The target is TsaE, a bacterial protein involved in making the tRNA modification threonylcarbamoyladenosine. Its site spans helices and adjoining loops, with aromatic side chains lying beside several acidic ones.

Target sequence: MGERLKVKGKKKSEIRNPKSETFHTSSPEETLELGRKIGEGLKVGDVVALTGELGTGKTLFTQGLVQGLGVKGYVKSPSFTIVNKYEGSLPVYHLDLYRLGDVNEIYELGIEEYLYGDGVCIIEWAEKAYSFLPHGYLLIKFFYTGERTRKIEITQR

Starting minibinder, 78 residues: MEKKGYAFIIDLKKEDGSLYRAFIYIKEIDYGGKKKWLLKIFIAMLSPKPRKKMSLKKIIDKEEIIKIINETIKKALQ

This is the structural model for those sequences.
């Protein structure tokens, strides 16, 4: 599933409307599994930007992503740390910007070093930092569609 | 009392068409009882492949800020 987010064609100067692929999940287990499939396809330098309302499954999807990247064990909840680091098949940086209210706080953190770094960077609440993101990132939007159901929209930017 | 920093994100283009982004952060600080400025610069290619990148962190006088920014950008784009 993650390998289907490709830009085809030769008109680089006209790449302004990236194609989205939409997934519907019927359970938390399906959301986790989608994350795992996407994680398996990630490579050094990839950035995954997650947006959506609180409780829509971004963190659960992240657990899937890091599992797909070969991180052993369970991903623990952030302990109020904005950056979590994991070692899978390659370095994995998990950023959660939920608690940041001021853009200057984001600049002071130096998150560009993770986003442009030597591993995979997964950023929750990425809308607070869109101007930081390199080309070619995956934008993943999460929407409620029911109590246990979600719509997950994946766009390569 | 805490001084606020100023941040700039600047997109840069080399003659070969490759794109870079510079993250520039400037903050007035008290350094040894004198007013100094923390300057942080991070410049990286925007492409998704492993990226050429450069960083600089210095504590400097106000008059040096523009010169060092320009020198760092020129070096990164060489």
């Amino acid at each position: 599933m993650g390998e289907r987010l490709k830009v085809k064609g030769k008109k680089k100067s006209e790449i302004r409307n990236p194609k989205s692929e939409t997934f519907h999940t019927s359970s938390p287990e399906e959301t986790l599994e989608l994350g795992r499939k996407i994680g398996e396809g990630l490579k050094v330098g990839d950035v995954v930007a997650l947006t959506g309302e609180l409780g829509t499954g971004k963190t659960l999807f992240t657990q899937g992503l890091v599992q797909g990247l070969g991180v052993k064990g369970y991903v623990k909840s952030p302990s109020f740390t904005i950056v979590n680091k994991y070692e899978g098949s390659l370095p994995v940086y998990h950023l959660d910007l939920y608690r940041l209210g001021d853009v200057n706080e984001i600049y002071e953190l130096g998150i560009e070093e993770y986003l442009y770094g030597d591993g995979v960077c997964i950023i929750e609440w990425a809308e607070k930092a869109y101007s930081f993101l390199p080309h070619g990132y995956l934008l993943i939007k999460f929407f409620y569609t029911g109590e246990r159901t979600r719509k997950i929209e994946i766009t390569q930017r | 009392m805490e001084k606020k920093g100023y941040a700039f994100i600047i997109d840069l283009k080399k003659e070969d068409g490759s794109l870079y982004r510079a993250f520039i952060y400037i903050k007035e600080i008290d350094y040894g009882g004198k007013k100094k400025w923390l300057l942080k610069i991070f410049i990286a290619m925007l492409s998704p492949k492993p990226r050429k990148k450069m960083s600089l962190k210095k504590i400097i006088d106000k008059e040096e800020i523009i010169k060092i920014i320009n020198e760092t950008i020129k070096k990164a784009l060489q």

All structures and binding outcomes here were computed, and none was measured. Each variant was made from the best design so far, the incumbent, and substitutions always refer to the binder.

## Variant 1: R21A+K53L

R21, on strand 2, hydrogen-bonded to the backbone of target S131 and L133, while K53, on strand 4, grazed target Y116, G117 and D118. The binder bearing R21A+K53L was predicted to fall far short of the incumbent. It could not be placed reliably, plausibly because alanine cannot make those bonds, though neither substitution was tested alone.

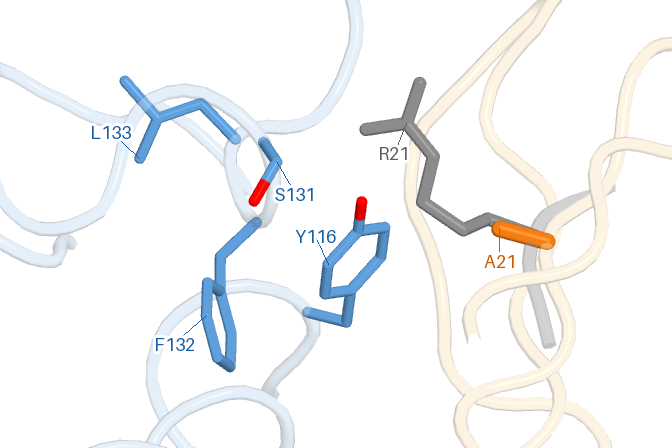
R21A overlaid on the earlier pose, with the old side chain gray, the new one orange, and target Y116, S131, F132 and L133 blue. Only one of the repeated predictions is pictured each time, with dashes for its possible hydrogen bonds; the text goes by what most predictions agree on, which may be fewer bonds.

## Variant 2: F23V+P48S

F23, on strand 2, sat against target E112, Y116 and F132, whereas loop residue P48 had no consistent partner. Bottom line: much poorer predicted binding. No dependable pose emerged, and valine was probably too short to span that partly aromatic surface.

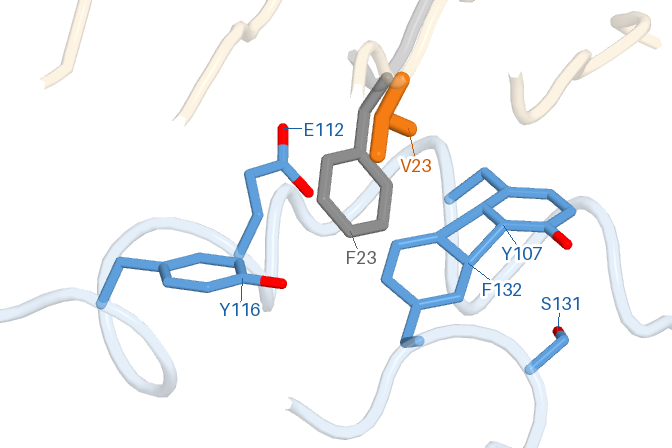
F23V beside target E112, Y116 and F132.

## Variant 3: R21V+S47H

This pair replaced the backbone-binding R21 and loop residue S47, which brushed target H135. The computed effect on binding was a large reduction. Placement was uncertain, perhaps because valine has neither arginine's reach nor its hydrogen-bond donors.

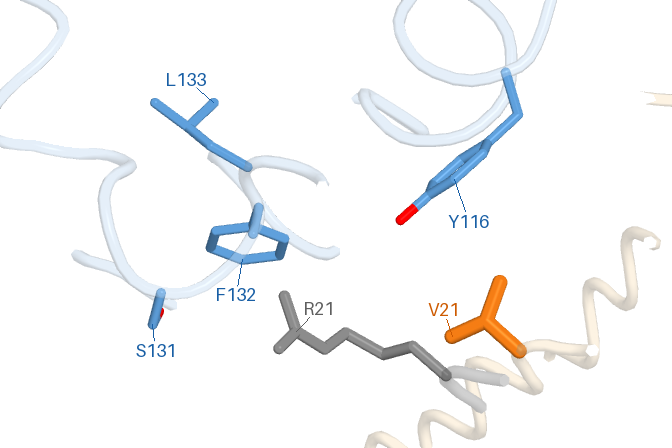
R21V near target S131, F132 and L133.

## Variant 4: G5R+Y25R

G5, on strand 1, just reached target N104. Y25, on strand 2, lay against target Y107 and E108 and hydrogen-bonded to the latter. Honestly, the prediction looked like a step backward. No convincing pose formed, suggesting that extra positive charge near an acidic patch did not make up for the tyrosine ring.

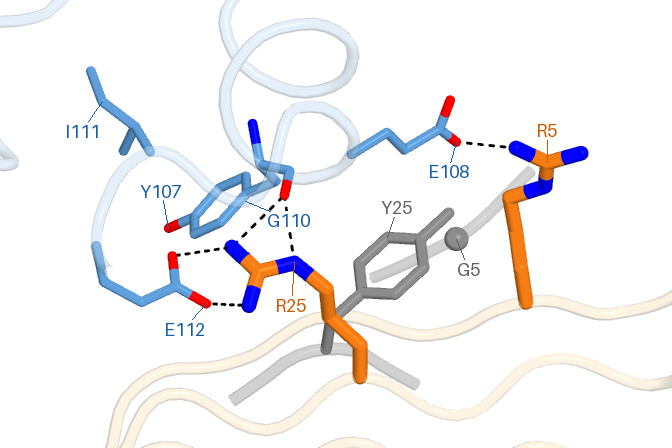
G5R+Y25R with target Y107, E108 and E112.

## Variant 5: I9T+R51K

I9, on strand 1, rested on target Y107 and F132. Loop residue R51 hydrogen-bonded to the backbone of target G45 and leaned on target Y116 and P134. Predicted binding was far lower. The complex was unresolved, but losing isoleucine's bulk or arginine's flat, multi-donor tip could each have mattered.

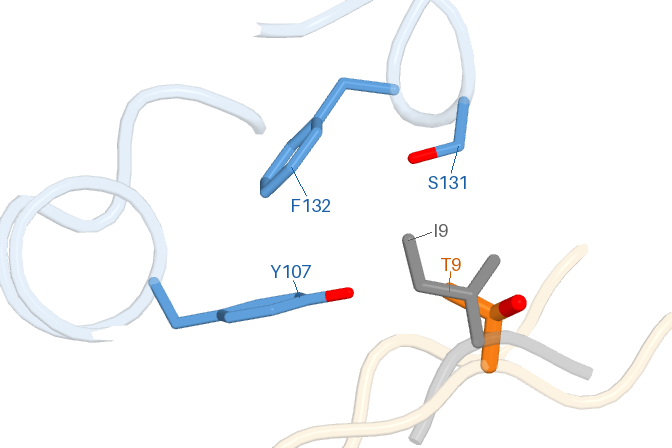
I9T overlaid on the earlier pose, with target Y107, S131 and F132.

## Variant 6: I9Y+F23K

I9 and F23 both contacted target F132, and between them also covered target Y107, E112 and Y116. Set against the incumbent, this variant's modelled binding was greatly inferior. It found no settled position. Lysine probably suited the aromatic patch poorly, and tyrosine may have crowded it.

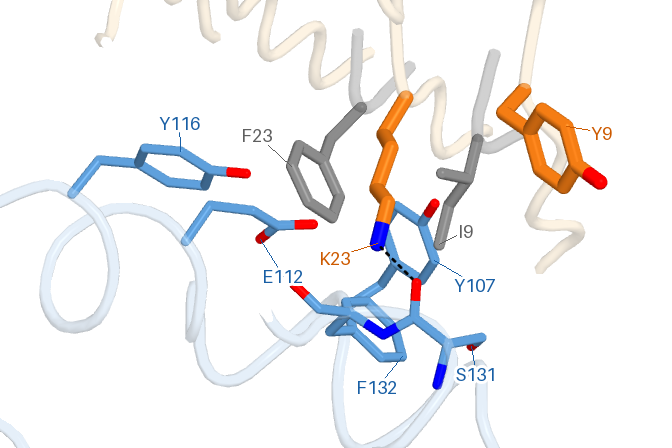
I9Y+F23K among target Y107, E112, Y116 and F132.

## Variant 7: F23W+A44V

F23 and strand 3 residue A44 both pressed against target Y116. The binder bearing F23W+A44V underperformed the incumbent in the prediction. There was no trustworthy pose to inspect, but enlarging two neighbours of the same tyrosine could have overfilled the space.

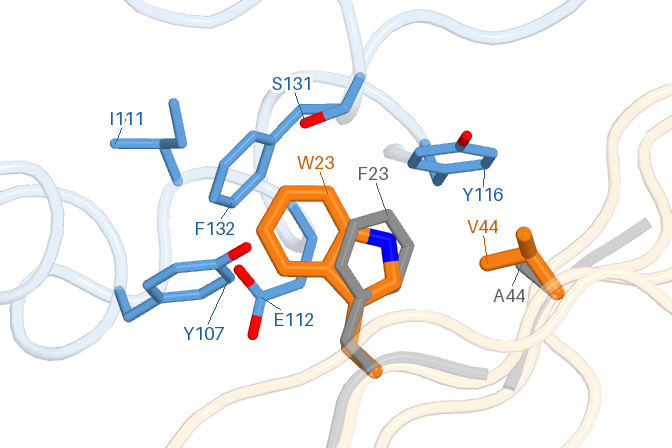
F23W+A44V overlaid on the earlier pose, with target E112, Y116 and F132.

## Variant 8: I9Y+R51Q

I9 met target Y107 and F132, and R51 reached target G45, Y116 and P134. The upshot was poorer computed binding. The geometry remained unclear; tyrosine may have been too bulky, or glutamine too short to replace arginine.

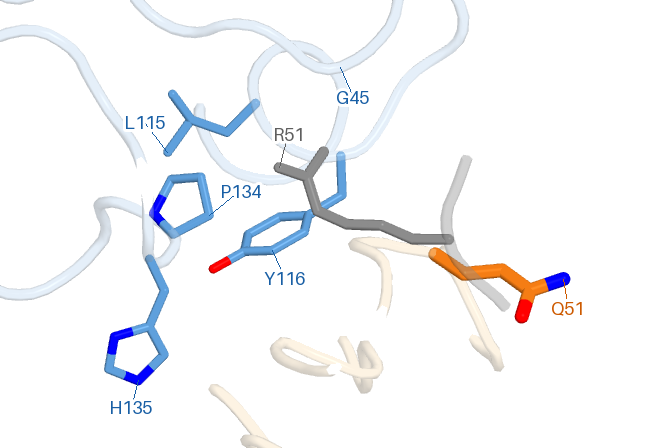
R51Q near target G45, Y116 and P134.

## Variant 9: F23I+F42P

F42, on strand 3, covered target E112, E113 and Y116, adjoining the patch under F23. The predicted effect was a steep drop in binding. No reliable complex appeared. Both rings were gone, and proline, lacking a backbone NH, may also have disrupted the strand.

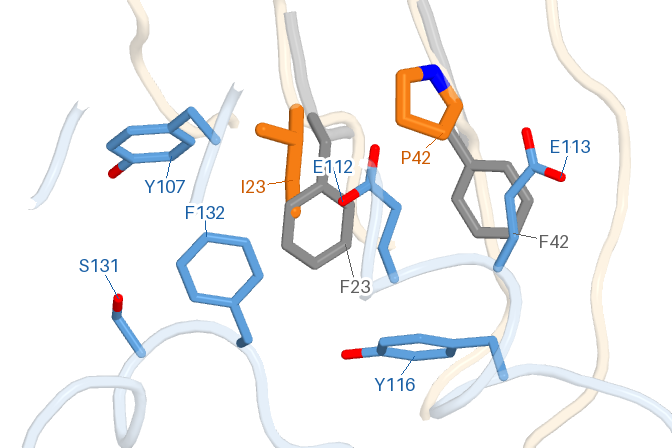
F23I+F42P overlaid on the earlier pose, with target E112, E113, Y116 and F132.

## Variant 10: L19E+P48N

L19, on strand 2, skimmed target H135, and P48 made no lasting contact. This one looked like an improvement in the prediction, and it became the incumbent.

E19 still only skimmed target H135, and N48 found no regular partner. Elsewhere, binder S47 gained a hydrogen bond to target H135, and binder K53 a salt bridge to target D118. The benefit may have been indirect, through how the loop settled, since the new residues' own contacts did not explain it.

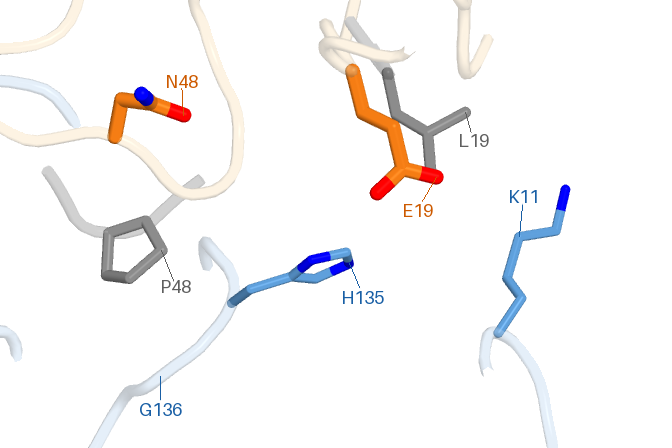
L19E+P48N with target K11, H135 and G136.

## Variant 11: F42V+K49H

F42 lay across target E112, E113 and Y116, while loop residue K49 touched target G45 and formed a salt bridge with target D46. Expected binding was much lower. The pose became uncertain, plausibly because valine covers less surface and a mostly neutral histidine pairs weakly with aspartate.

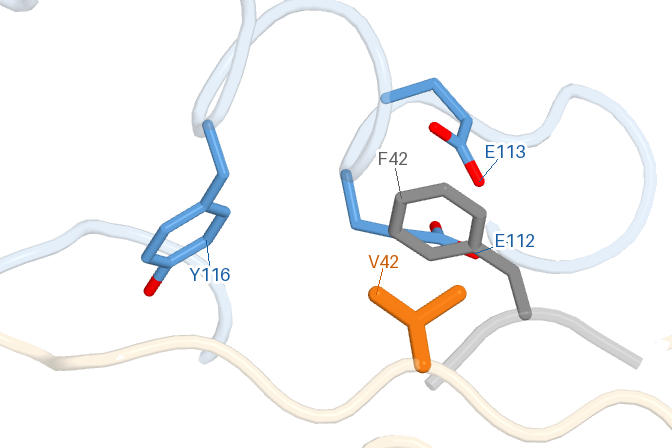
F42V facing target E112, E113 and Y116.

## Variant 12: R21W+K49W

R21 held the target backbone at S131 and L133, and K49 paired with target D46. Compared with the incumbent, predicted binding was far inferior. No clear arrangement emerged. Rigid, uncharged tryptophans probably could not reproduce those polar links.

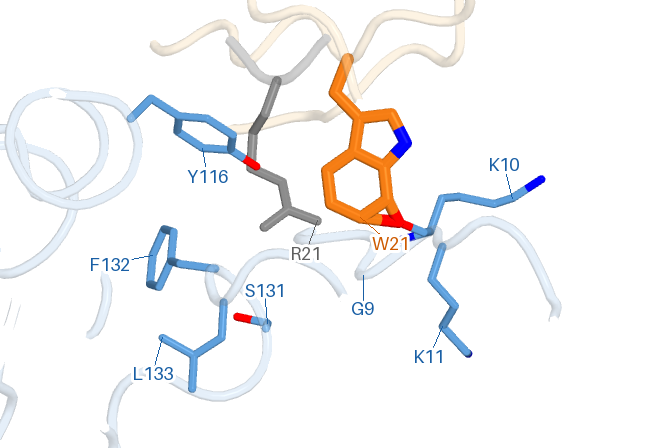
R21W near target Y116, S131, F132 and L133.

## Variant 13: G5V+K53R

G5 lay at the fringe of target N104, and K53 formed the salt bridge with target D118. The binder bearing G5V+K53R was predicted to outperform the incumbent, so both substitutions were kept.

V5 had no persistent contact, R53 rested on target G117 instead of making the salt bridge, and binder R21 added a hydrogen bond to target Y116. Valine favors strands much more than glycine does and may have steadied the sheet, but its contribution could not be separated from arginine's.

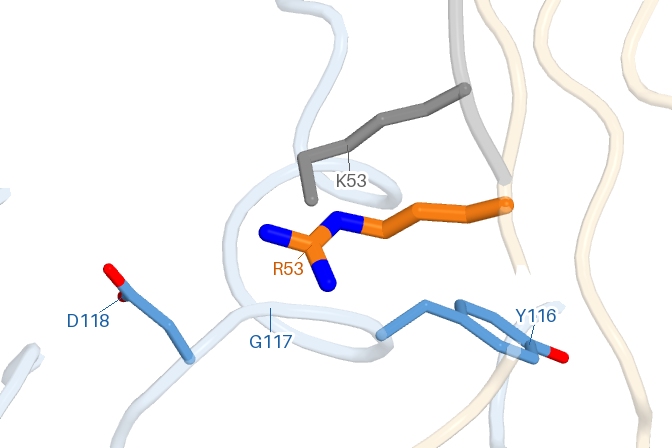
K53R beside target Y116, G117 and D118.

## Variant 14: I9N+M45Q

I9 now lay against target Y107, S131 and F132, while M45, on strand 3, hardly reached target Y116. Bottom line: improved predicted binding, and a new incumbent.

N9 hydrogen-bonded to target Y107 through both its backbone and its side chain, and also to the backbone of target S131. Q45 stayed marginal, while binder R53 gained a hydrogen bond to the backbone of target Y116. Asparagine's small amide seemed to satisfy polar groups that isoleucine could only cover, though M45Q may have contributed.

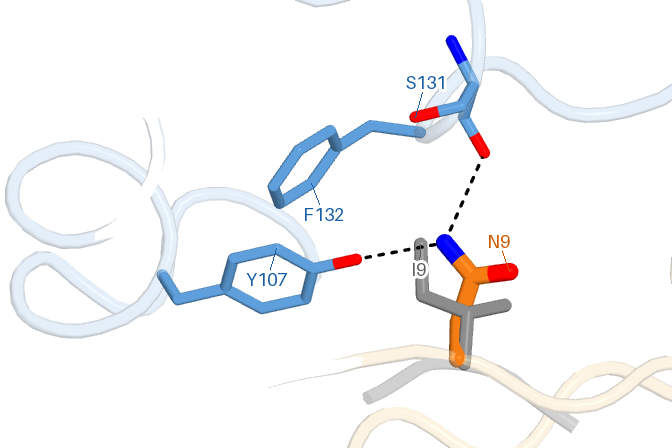
I9N with target Y107, S131 and F132.

## Variant 15: F23R+R53E

F23 occupied the patch formed by target E112, Y116 and F132, and R53 engaged target G117 and the Y116 backbone. The computed effect was a severe reduction in binding. The binder had no well-defined position. Arginine may have buried a charge among rings, while glutamate risked repulsion from target D118.

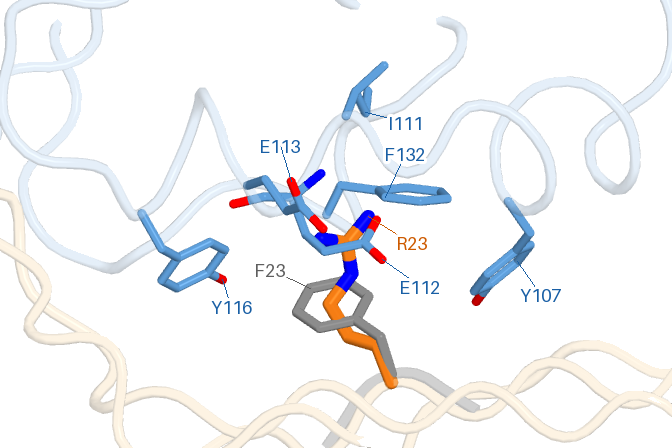
F23R overlaid on the earlier pose, with target E112, Y116 and F132.

## Variant 16: F42D+L46K

F42 contacted target E112, E113 and Y116. Loop residue L46 nestled against target Y116 and H135, sharing a backbone-to-backbone hydrogen bond with H135. Frankly, the prediction looked like a big step backward.

D42 sat against the like-charged target E112. K46 kept the H135 contacts, but neither new residue covered target Y116. Binder R53 moved onto that tyrosine and gave up its earlier contacts. Repulsion and lost hydrophobic packing were the likely costs.

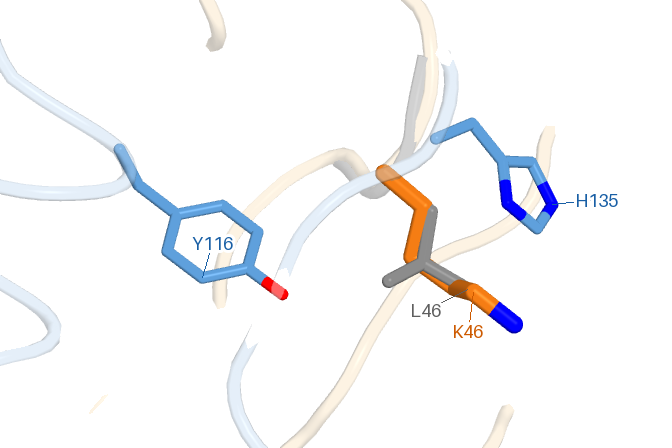
L46K with target Y116 and H135, the old binder overlaid on the new pose.

## Variant 17: F23Y+R53L

F23 sat on target E112, Y116 and F132, while R53 bonded to the target's Y116 backbone and touched G117. Predicted binding was lower.

Y23 kept the packing and added hydrogen bonds to target Y116 and the F132 backbone, but L53 made no stable contact. Despite some gains elsewhere, binder R21 lost its bond to target Y116, L46 its packing there, and S47 its bond to target H135. The new bonds apparently did not offset these losses.

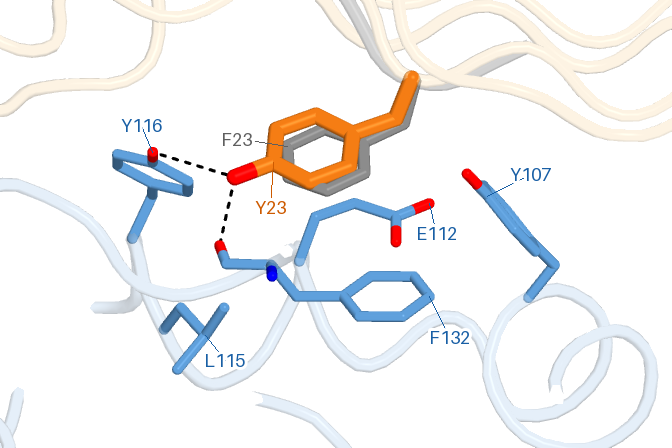
F23Y among target E112, Y116 and F132.

## Variant 18: R21I+F23Y

R21 hydrogen-bonded to target Y116 and the S131 and L133 backbone, next to F23 on its aromatic patch. Set against the incumbent, modelled binding was far inferior.

I21 merely rested on target Y116. Y23 kept the ring's contacts, reached target Y107 and bonded to the F132 backbone. However, the pose shifted, and binder L46 and S47 lost hold of target H135. Removing arginine's anchoring bonds may have let the binder slide.

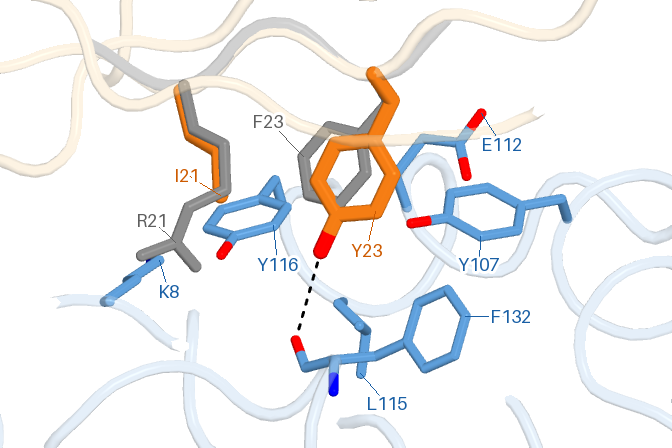
R21I+F23Y with target Y107, E112, Y116 and F132, the old binder overlaid on the new pose.

## The best design and what the predictions favor

Variant 14 was the overall best, carrying G5V+I9N+L19E+M45Q+P48N+K53R. It had a confidently modelled interface and was predicted to bind far better than the start.

Final sequence: MEKKVYAFNIDLKKEDGSEYRAFIYIKEIDYGGKKKWLLKIFIAQLSNKPRKRMSLKKIIDKEEIIKIINETIKKALQ

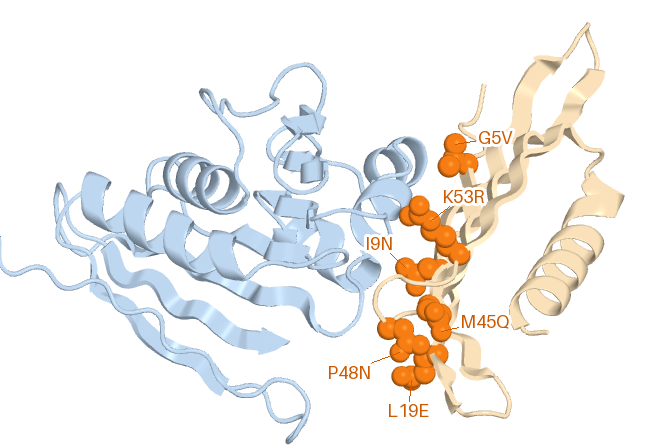
The whole final complex, with the target pale blue, the binder pale orange and side chains that differ from the start as orange spheres.

The predictions favored a hydrophobic centre around target Y116, made of binder F23 and F42, a small A44 and the aliphatic L46, with Y25 covering target Y107 and E108. Around it, they favored well-placed polar side chains: asparagine at binder position 9 for target Y107 and S131, arginines at 21, 51 and 53 reaching the target backbone, and serine at 47 for target H135. Binder K27 and K49 supplied positive partners for target E108 and D46.

Because substitutions came in pairs, these positional preferences remain inferences. On that basis, avoid replacing binder R21, shrinking, enlarging or charging the central phenylalanines, putting proline in strand 3, or placing acids opposite target E112 and D118.